# Substitutions in a nanobody against a Natranaerobius DUF370 protein

This site on a DUF370 domain-containing protein from Natranaerobius mixes aromatic and aliphatic side chains with charged residues and exposed loop backbone. A binder has to cover the nonpolar surface without cutting polar groups off from both water and hydrogen-bonding partners. All structures and binding outcomes here are computed, and none has been measured.

Target sequence: MFVHIGDNIVLPIKEIVGIFDISVLEDKATRDFLKISEEEGFVKNNKYDNRERSFVLTGQNIYFSPITSVTLKKRIEKIYNQQDGDLFEQEEEDEIDNT

Starting nanobody (VHH): QVQLQESGGGLVQAGGSLRLSCAASGRNFRIVIMGWFRQAPGKEREFVAAVLWLGGRTYNADSVKGRFTISRDNAKNTVSLQMNSLKPEDTAVYYCAALVILPGQDKLKAYWGQGTQVTVSS

A model of the two together, with the target as the first chain:
């Protein structure tokens, strides 16, 4: 299963470690870490054009995305739950399997 | 809070070796990336090497490839940098840094160590 994160980038959902809002860059320590690291090839799609709204961590890379973290998380939930429309059997499984 | 403790810096002759170590401590965090950066006097801080914690993939700056090897110990939250064939150009303060997830806060945050001096003499 795959999710589109904008700018024609599609990622395998199973490789996603986390999705974070761009506001993490307001922290100087985090911003410095990511900026210094970007030319080493594991930070992808940073265009410095203020379109970035989130970034996506995978086991191999960090990707900047023009799509908000909230929207990306909703897309992933939809892919799991809404591929076949109404998921009555999954809701039943949630009631049984919900821990 | 996460704290990073570097060790292993010092003075070494050109062609020699040093091994740096950095341990992350604290509560309620998961390491994503941990690595080493350096800053020589009058220069900008630069990337040296990092390891992605989940898969163990490593990245090295071109200037240190073949000479420096980064490794990790997951059980101790520790990263080490083996520095071989040292050159005077490697003289810098070396900083450990970690990018972590703070699960209780649903946040990503980087932490930096205080730095350890490495001096390579001719």

Numbering is sequential along each chain, with no antibody scheme applied, and residues belong to the nanobody unless marked as the target's. Each round modifies the best design so far and is compared with it. Only substitutions from an improved design carry forward.

## Round 1: p.Arg30Ile + p.Ala110Leu

Arg30 in CDR1 grazes target Val17. Ala110 in CDR3 sits against target Thr30 and Phe33, and its backbone hydrogen-bonds to that threonine.

The variant is a much poorer predicted binder. Ile30 finds no stable partner, while Leu110 touches target Ala29 and Phe33 without the hydrogen bond. Lys109 also loses its salt bridge to target Asp27. Leucine may be too bulky to let the backbone approach this helix.

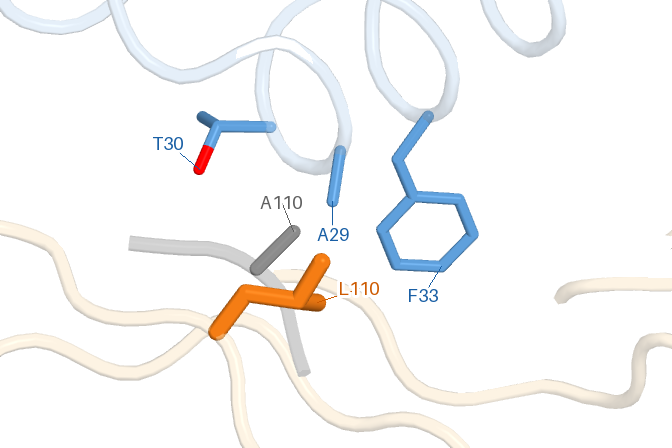
The p.Ala110Leu substitution beside target Ala29, Thr30 and Phe33, with the old side chain gray, the new one orange and target residues blue. Only one of the repeated predictions is pictured each time, with dashes for its possible hydrogen bonds; some don't hold up in repeat predictions, and the text doesn't count them.

## Round 2: p.Ile33Met + p.Asp106Phe

Ile33 in CDR1 contacts target Phe33, Phe42 and Ile62. Asp106 in CDR3 forms a salt bridge with target Lys73.

This pair gives a poorer predicted binder. Met33 keeps both rings but loses target Ile62, and Phe106 trades the charge pair for a glancing contact with target Phe20. Either loss could be responsible.

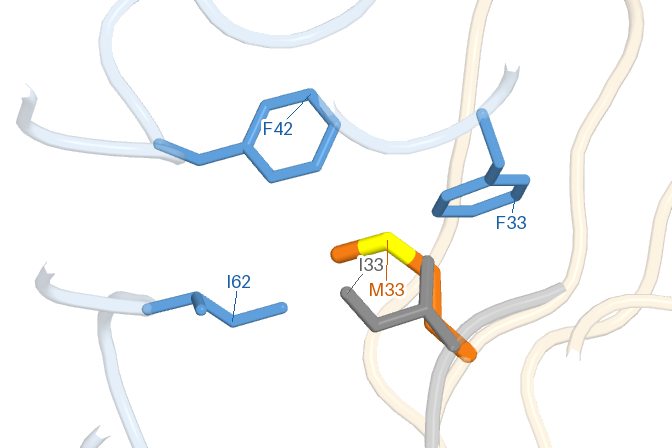
The p.Ile33Met substitution among target Phe33, Phe42 and Ile62.

## Round 3: p.Gly55Thr + p.Arg57Ser

In CDR2, Gly55 has no consistent contact and Arg57 only brushes target Gln60.

The result is a better predicted binder, and both substitutions carry forward. Thr55 rests on target Gly59 and hydrogen-bonds to its backbone, while Ser57 still only skims target Gln60. The new bond is a plausible cause, though neither change is tested alone.

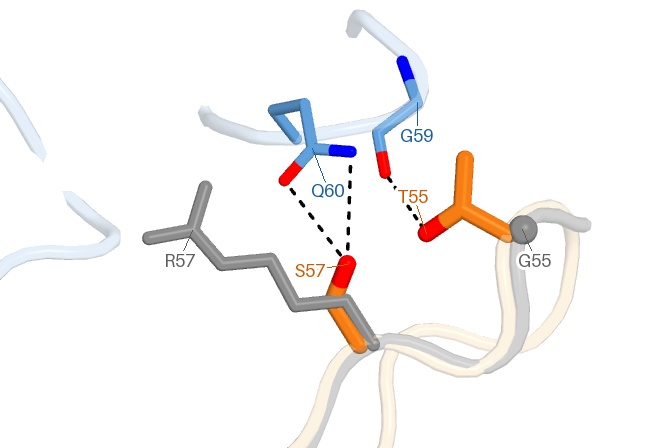
The p.Gly55Thr + p.Arg57Ser substitutions near target Gly59 and Gln60.

## Round 4: p.Ala97Gly + p.Leu99Tyr

Ala97 and Leu99, both in CDR3, lie against target Phe33.

Changing them yields a far poorer predicted binder, with no reliable placement on the target and so no contacts to interpret. Tyrosine may fit badly here, or glycine may loosen the base of the loop.

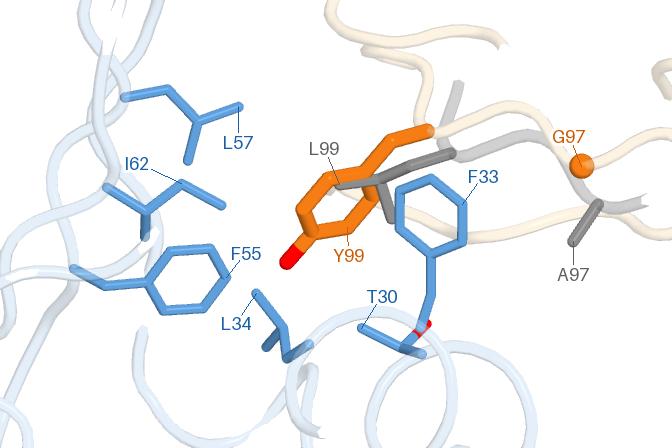
The p.Ala97Gly + p.Leu99Tyr substitutions with target Phe33, Phe55, Leu57 and Ile62.

## Round 5: p.Leu108Ile + p.Lys109Arg

In CDR3, Leu108 contacts target Phe20 and Phe55, and Lys109 pairs with target Asp27.

Predicted binding is about the same, so neither substitution is kept. Ile108 retains both rings and adds target Val24. Arg109 touches target Asp27 without a salt bridge. These conservative changes may be individually harmless or may offset each other.

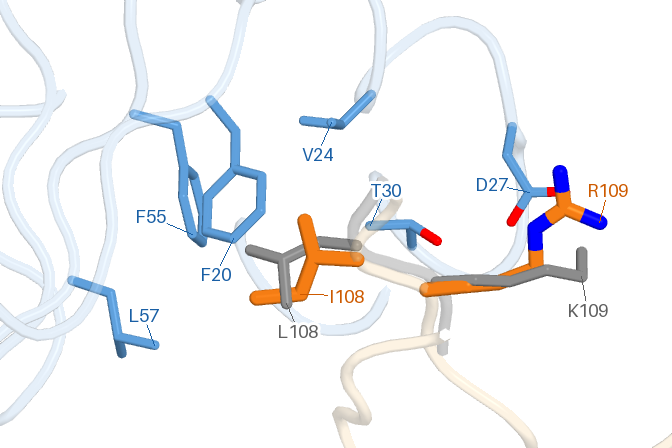
The p.Leu108Ile + p.Lys109Arg substitutions near target Phe20, Val24, Asp27 and Phe55.

## Round 6: p.Leu99Ala + p.Asp106Arg

Leu99 covers part of target Phe33, and Asp106 balances the charge of target Lys73.

This design is a much poorer predicted binder, and its binding position cannot be trusted. Alanine removes nonpolar surface and arginine could repel the target's lysine, so both are suspects.

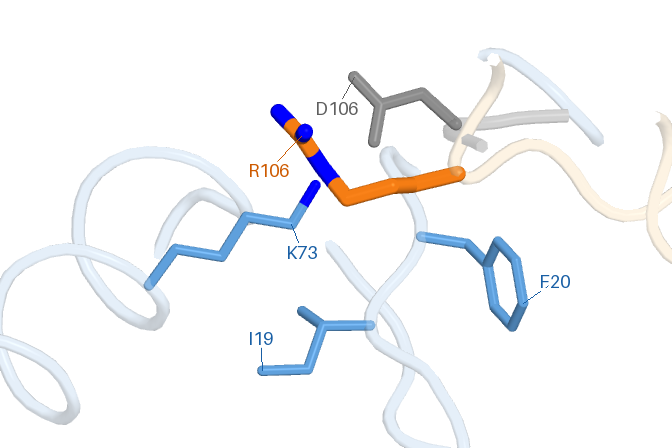
The p.Asp106Arg substitution with target Ile19, Phe20 and Lys73.

## Round 7: p.Leu52Phe

Leu52 in CDR2 now touches target Phe42 and Gln60.

Phenylalanine makes a better predicted binder and joins the best design so far. It keeps both contacts and extends to target Gly59 and Asn61, while framework Phe47 picks up target Ser37. A broad, flat ring probably covers this loop more fully than leucine can.

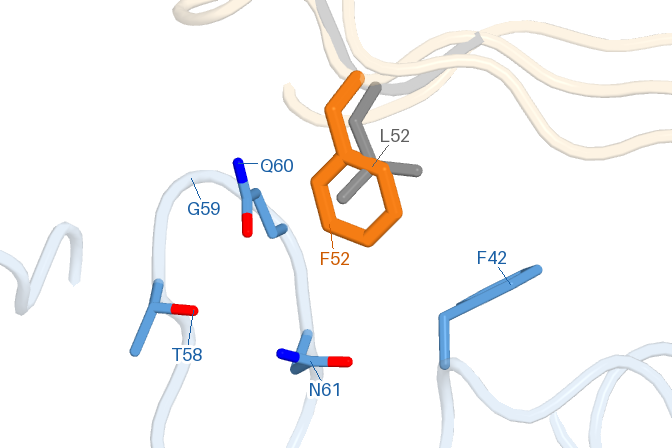
The p.Leu52Phe substitution beside target Phe42, Gly59, Gln60 and Asn61.

## Round 8: p.Phe52Met + p.Tyr59Asn

Phe52 spans target Phe42 and the Gly59 to Asn61 loop. Tyr59, also in CDR2, leans on target Phe42 and hydrogen-bonds to the backbone of target Gln60.

A poorer predicted binder results. Met52 reaches the same residues as the ring did, but Asn59 abandons its old partners to bond with the backbone of target Gly41. Removing two aromatics probably weakens packing around target Phe42.

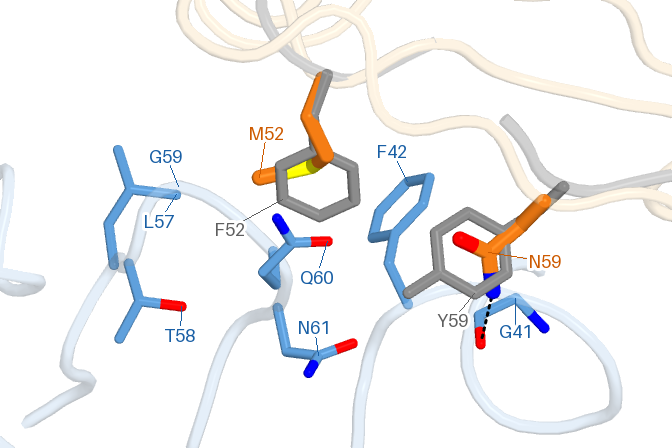
The p.Phe52Met + p.Tyr59Asn substitutions near target Gly41, Phe42 and Gln60.

## Round 9: p.Ser57Gly + p.Asp106Val

In the best design so far, Ser57 hydrogen-bonds to target Gln60 and Asp106 pairs with target Lys73.

The variant is a poorer predicted binder. Gly57 has no lasting contact and Val106 merely grazes target Phe20. Two polar interactions disappear together, so their costs cannot be separated.

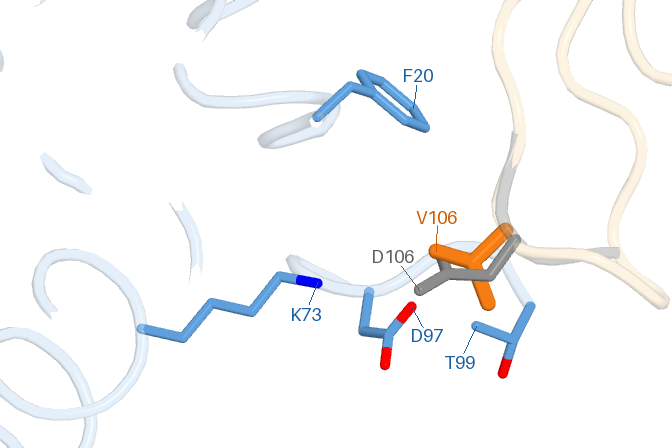
The p.Asp106Val substitution with target Phe20, Lys73, Asp97 and Thr99.

## Round 10: p.Phe52Glu + p.Tyr59His

Phe52 and Tyr59 both contact target Phe42 and Gln60.

Replacing them produces a far poorer predicted binder. Glu52 touches only target Gly59, and His59 keeps target Phe42 but not the backbone bond. Thr55 loses its hydrogen bond too. A carboxylate likely suits this partly nonpolar patch badly.

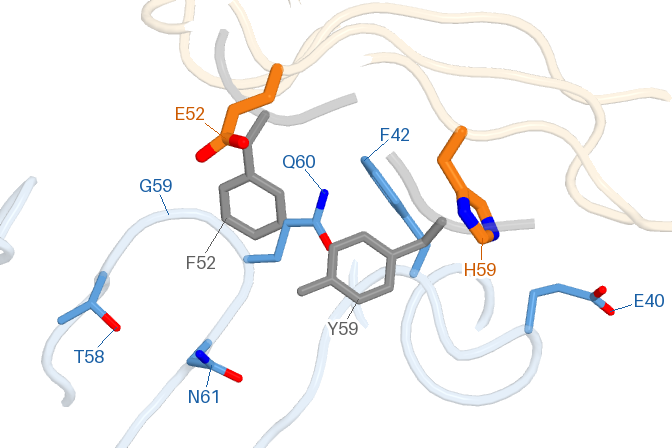
The p.Phe52Glu + p.Tyr59His substitutions near target Phe42, Gly59 and Gln60.

## Round 11: p.Tyr59Phe

Tyr59 offers a ring to target Phe42 and a hydrogen bond to the backbone of target Gln60.

Without the hydroxyl, the design is a comparable predicted binder and is not adopted. Phe59 keeps the ring contact and loses the bond, while Arg30 gains one to the backbone of target Val17. The hydroxyl appears dispensable, unless that new bond compensates.

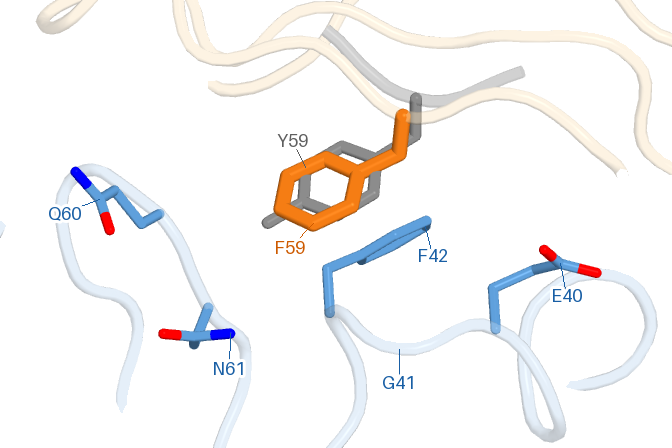
The p.Tyr59Phe substitution beside target Glu40, Phe42 and Gln60.

## Round 12: p.Lys109Trp

Lys109 makes a salt bridge with target Asp27.

Tryptophan gives a poorer predicted binder. It lies against the aspartate without balancing its charge, and Ser57 loses its bond to target Gln60. Since arginine was tolerated in round 5 without the bridge, a nearby positive charge may matter more than exact pairing.

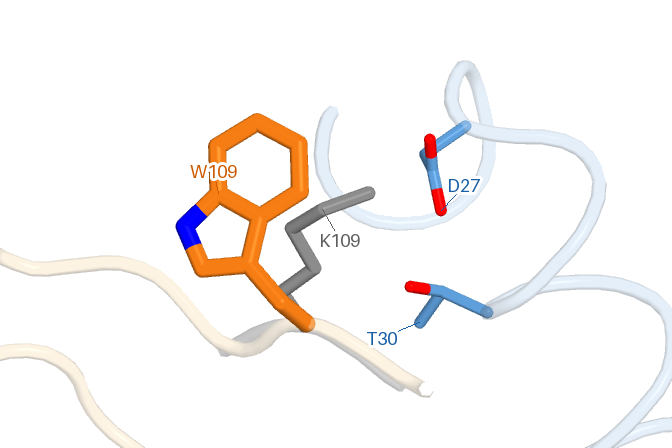
The p.Lys109Trp substitution near target Asp27 and Thr30.

## Round 13: p.Phe52Arg

The Phe52 ring lies across target Phe42, Gly59, Gln60 and Asn61.

With arginine, the nanobody is a poorer predicted binder. Arg52 contacts only target Gln60, bonding to its backbone. Thr55 loses its hydrogen bond and Ile33 leaves target Ile62. The new polar link apparently cannot make up for the ring's packing.

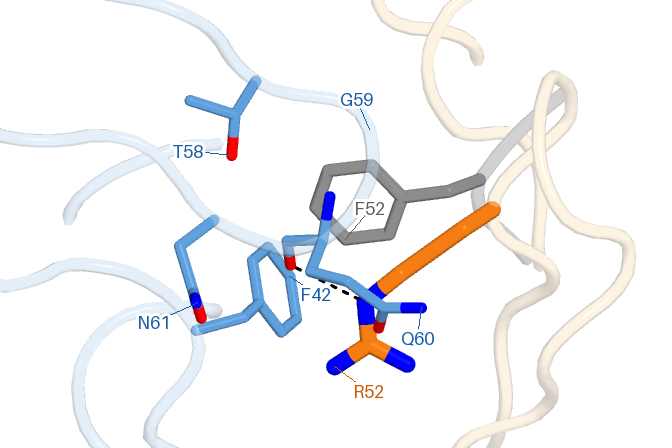
The p.Phe52Arg substitution beside target Phe42, Gly59, Gln60 and Asn61.

## Round 14: p.Phe52Lys + p.Lys109Phe

Phe52 covers target Phe42 and the neighboring loop, while Lys109 pairs with target Asp27.

This exchange is a much poorer predicted binder. Lys52 keeps target Phe42 and hydrogen-bonds to target Gln60 and the backbone of target Gly59. Phe109 only skims target Asp27 and Thr30. Each change resembles one that hurt alone, so both probably contribute.

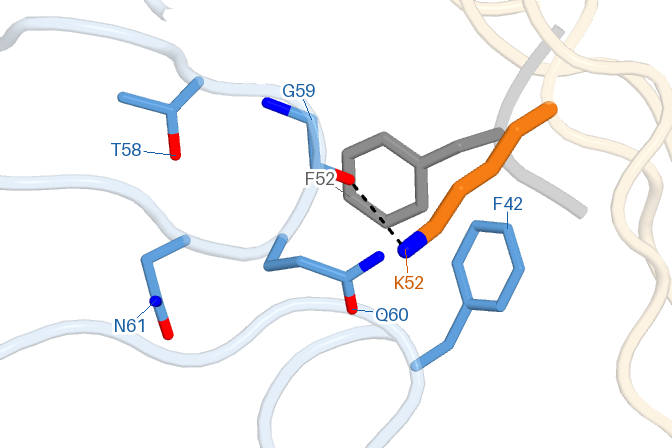
The p.Phe52Lys substitution near target Phe42, Gly59 and Gln60.

## Round 15: p.Phe52Val + p.Asp106Gln

Phe52 rests on target Phe42 and the Gly59 to Asn61 loop, and Asp106 engages target Lys73.

The outcome is a far poorer predicted binder. Val52 hardly reaches target Gly59 and Gln60, and Thr55 loses its bond. Neutral Gln106 just brushes target Phe20. Valine seems too short, although the missing salt bridge may share the blame.

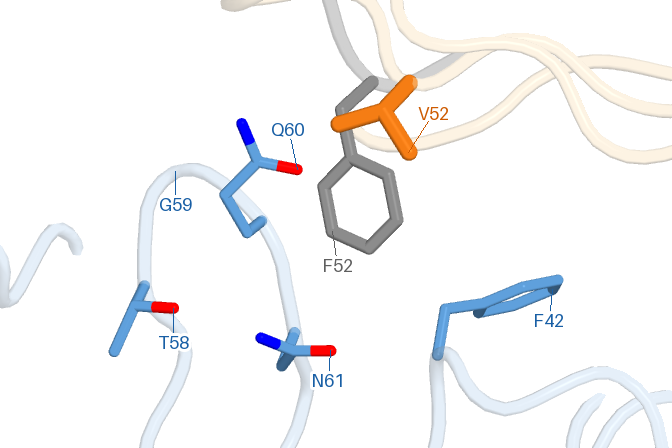
The p.Phe52Val substitution beside target Phe42, Gly59 and Gln60.

## Round 16: p.Thr55His + p.Ala110Asn

Thr55 bonds to the backbone of target Gly59. Ala110 touches target Phe33 and bonds through its own backbone to target Thr30.

Together, these substitutions make a much poorer predicted binder. The nanobody shifts on the target and both bonds vanish. His55 meets target Phe42, while Asn110 makes only faint contacts around target Thr30. Larger side chains may not fit at one or both positions.

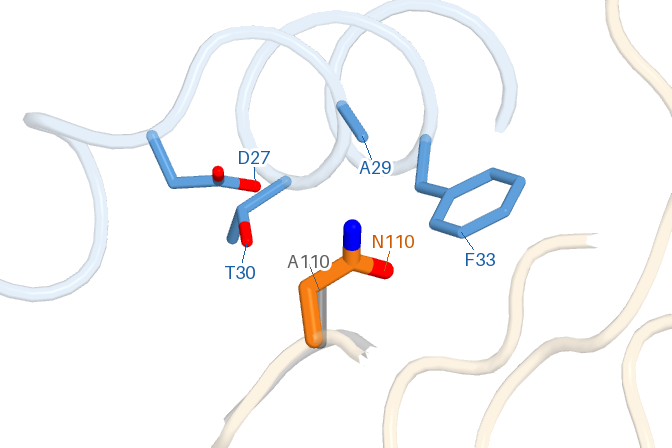
The p.Ala110Asn substitution near target Asp27, Ala29, Thr30 and Phe33, with the old binder overlaid on the new pose.

## Round 17: p.Phe52Leu + p.Leu99Gly

Phe52 lies on target Phe42 and the adjacent loop, and Leu99 on target Phe33.

The design is a far poorer predicted binder, with no dependable bound arrangement. Earlier designs were placed on the target with Leu52, so suspicion falls mainly on removing the Leu99 side chain.

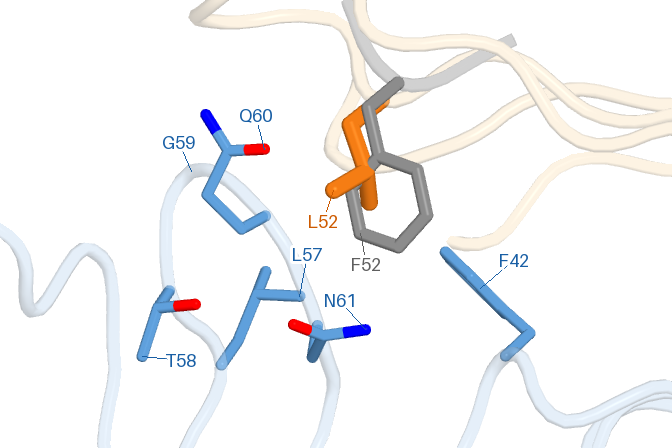
The p.Phe52Leu substitution with target Phe42, Leu57, Gly59 and Gln60.

## Round 18: p.Ala97Gly

The methyl group of Ala97 touches target Phe33.

Glycine leaves an essentially equivalent predicted binder and is not kept. Its contact with the ring is faint, suggesting that the methyl adds little. This points to Tyr99 as the likelier problem in round 4, although that design differed in CDR2.

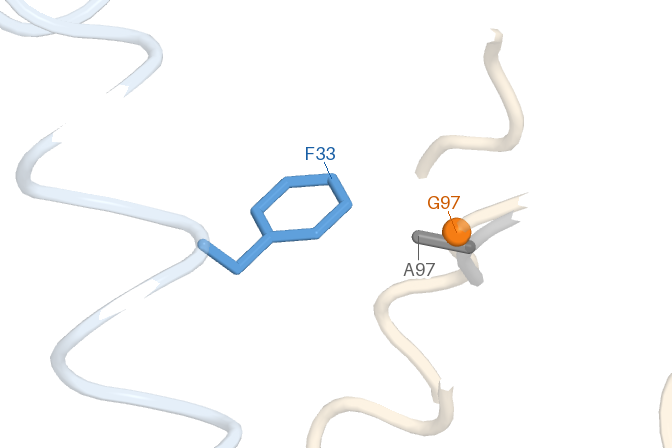
The p.Ala97Gly substitution beside target Phe33.

## Round 19: p.Val32Ala + p.Lys107Glu

Val32 in CDR1 contacts target Leu57, and Lys107 in CDR3 grazes target Phe20.

This pair gives a better predicted binder and is retained. Ala32 and Glu107 only brush those same partners. Phe52 now reaches target Leu57, Leu108 moves from that leucine to target Phe55, and Ala110 adds target Ala29. Alanine may make room for repacking, but the contacts do not show which substitution helps.

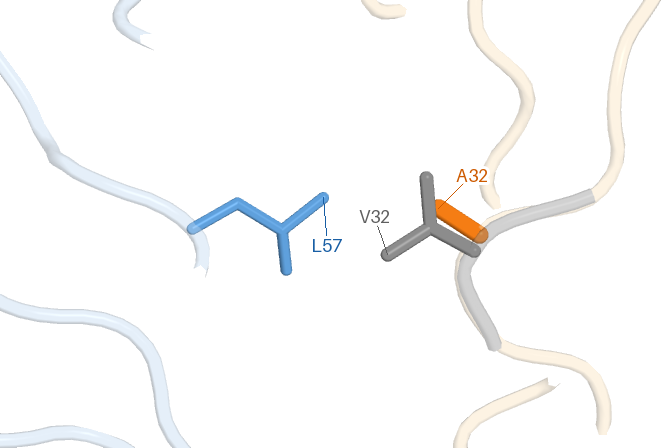
The p.Val32Ala substitution beside target Leu57.

## The resulting design: p.Val32Ala + p.Leu52Phe + p.Gly55Thr + p.Arg57Ser + p.Lys107Glu

The best design overall is a far better predicted binder than the starting nanobody, and its interface is modelled with confidence.

Final sequence: QVQLQESGGGLVQAGGSLRLSCAASGRNFRIAIMGWFRQAPGKEREFVAAVFWLTGSTYNADSVKGRFTISRDNAKNTVSLQMNSLKPEDTAVYYCAALVILPGQDELKAYWGQGTQVTVSS

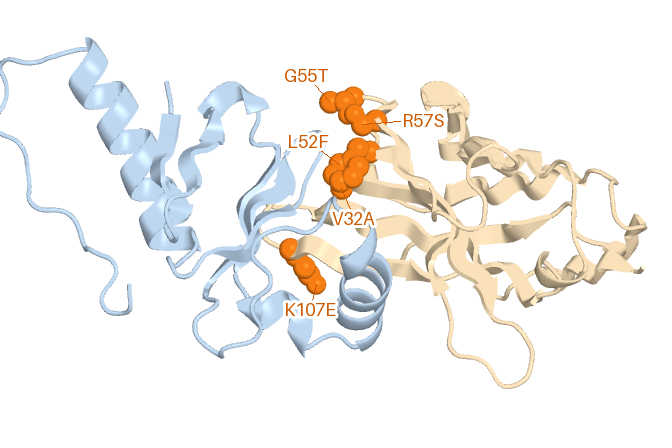
The final complex, with the target pale blue, the binder pale orange and side chains that differ from the start as orange spheres.

## What the predictions favor

The predictions favor nonpolar cover for target Phe33, supplied by Ile33, Phe37, Ala97, Leu99, Ala110 and Trp112. Leucine looks important at 99, since every design replacing it loses a reliable placement, though each carries a second change. Ile101 and Leu108 give target Phe20 similar aliphatic cover.

Around target Phe42 and the Gly59 loop, the preferred arrangement is phenylalanine at 52, tyrosine or phenylalanine at 59, and a threonine at 55 that bonds to the target backbone. Charged or short side chains at 52 are best avoided.

The modelled interface also favors aspartate at 106 opposite target Lys73 and a small residue at 110 near target Thr30, although both inferences rest on paired substitutions. Opposite target Asp27, the predictions favor a positive side chain at 109 and disfavor a bulky aromatic one.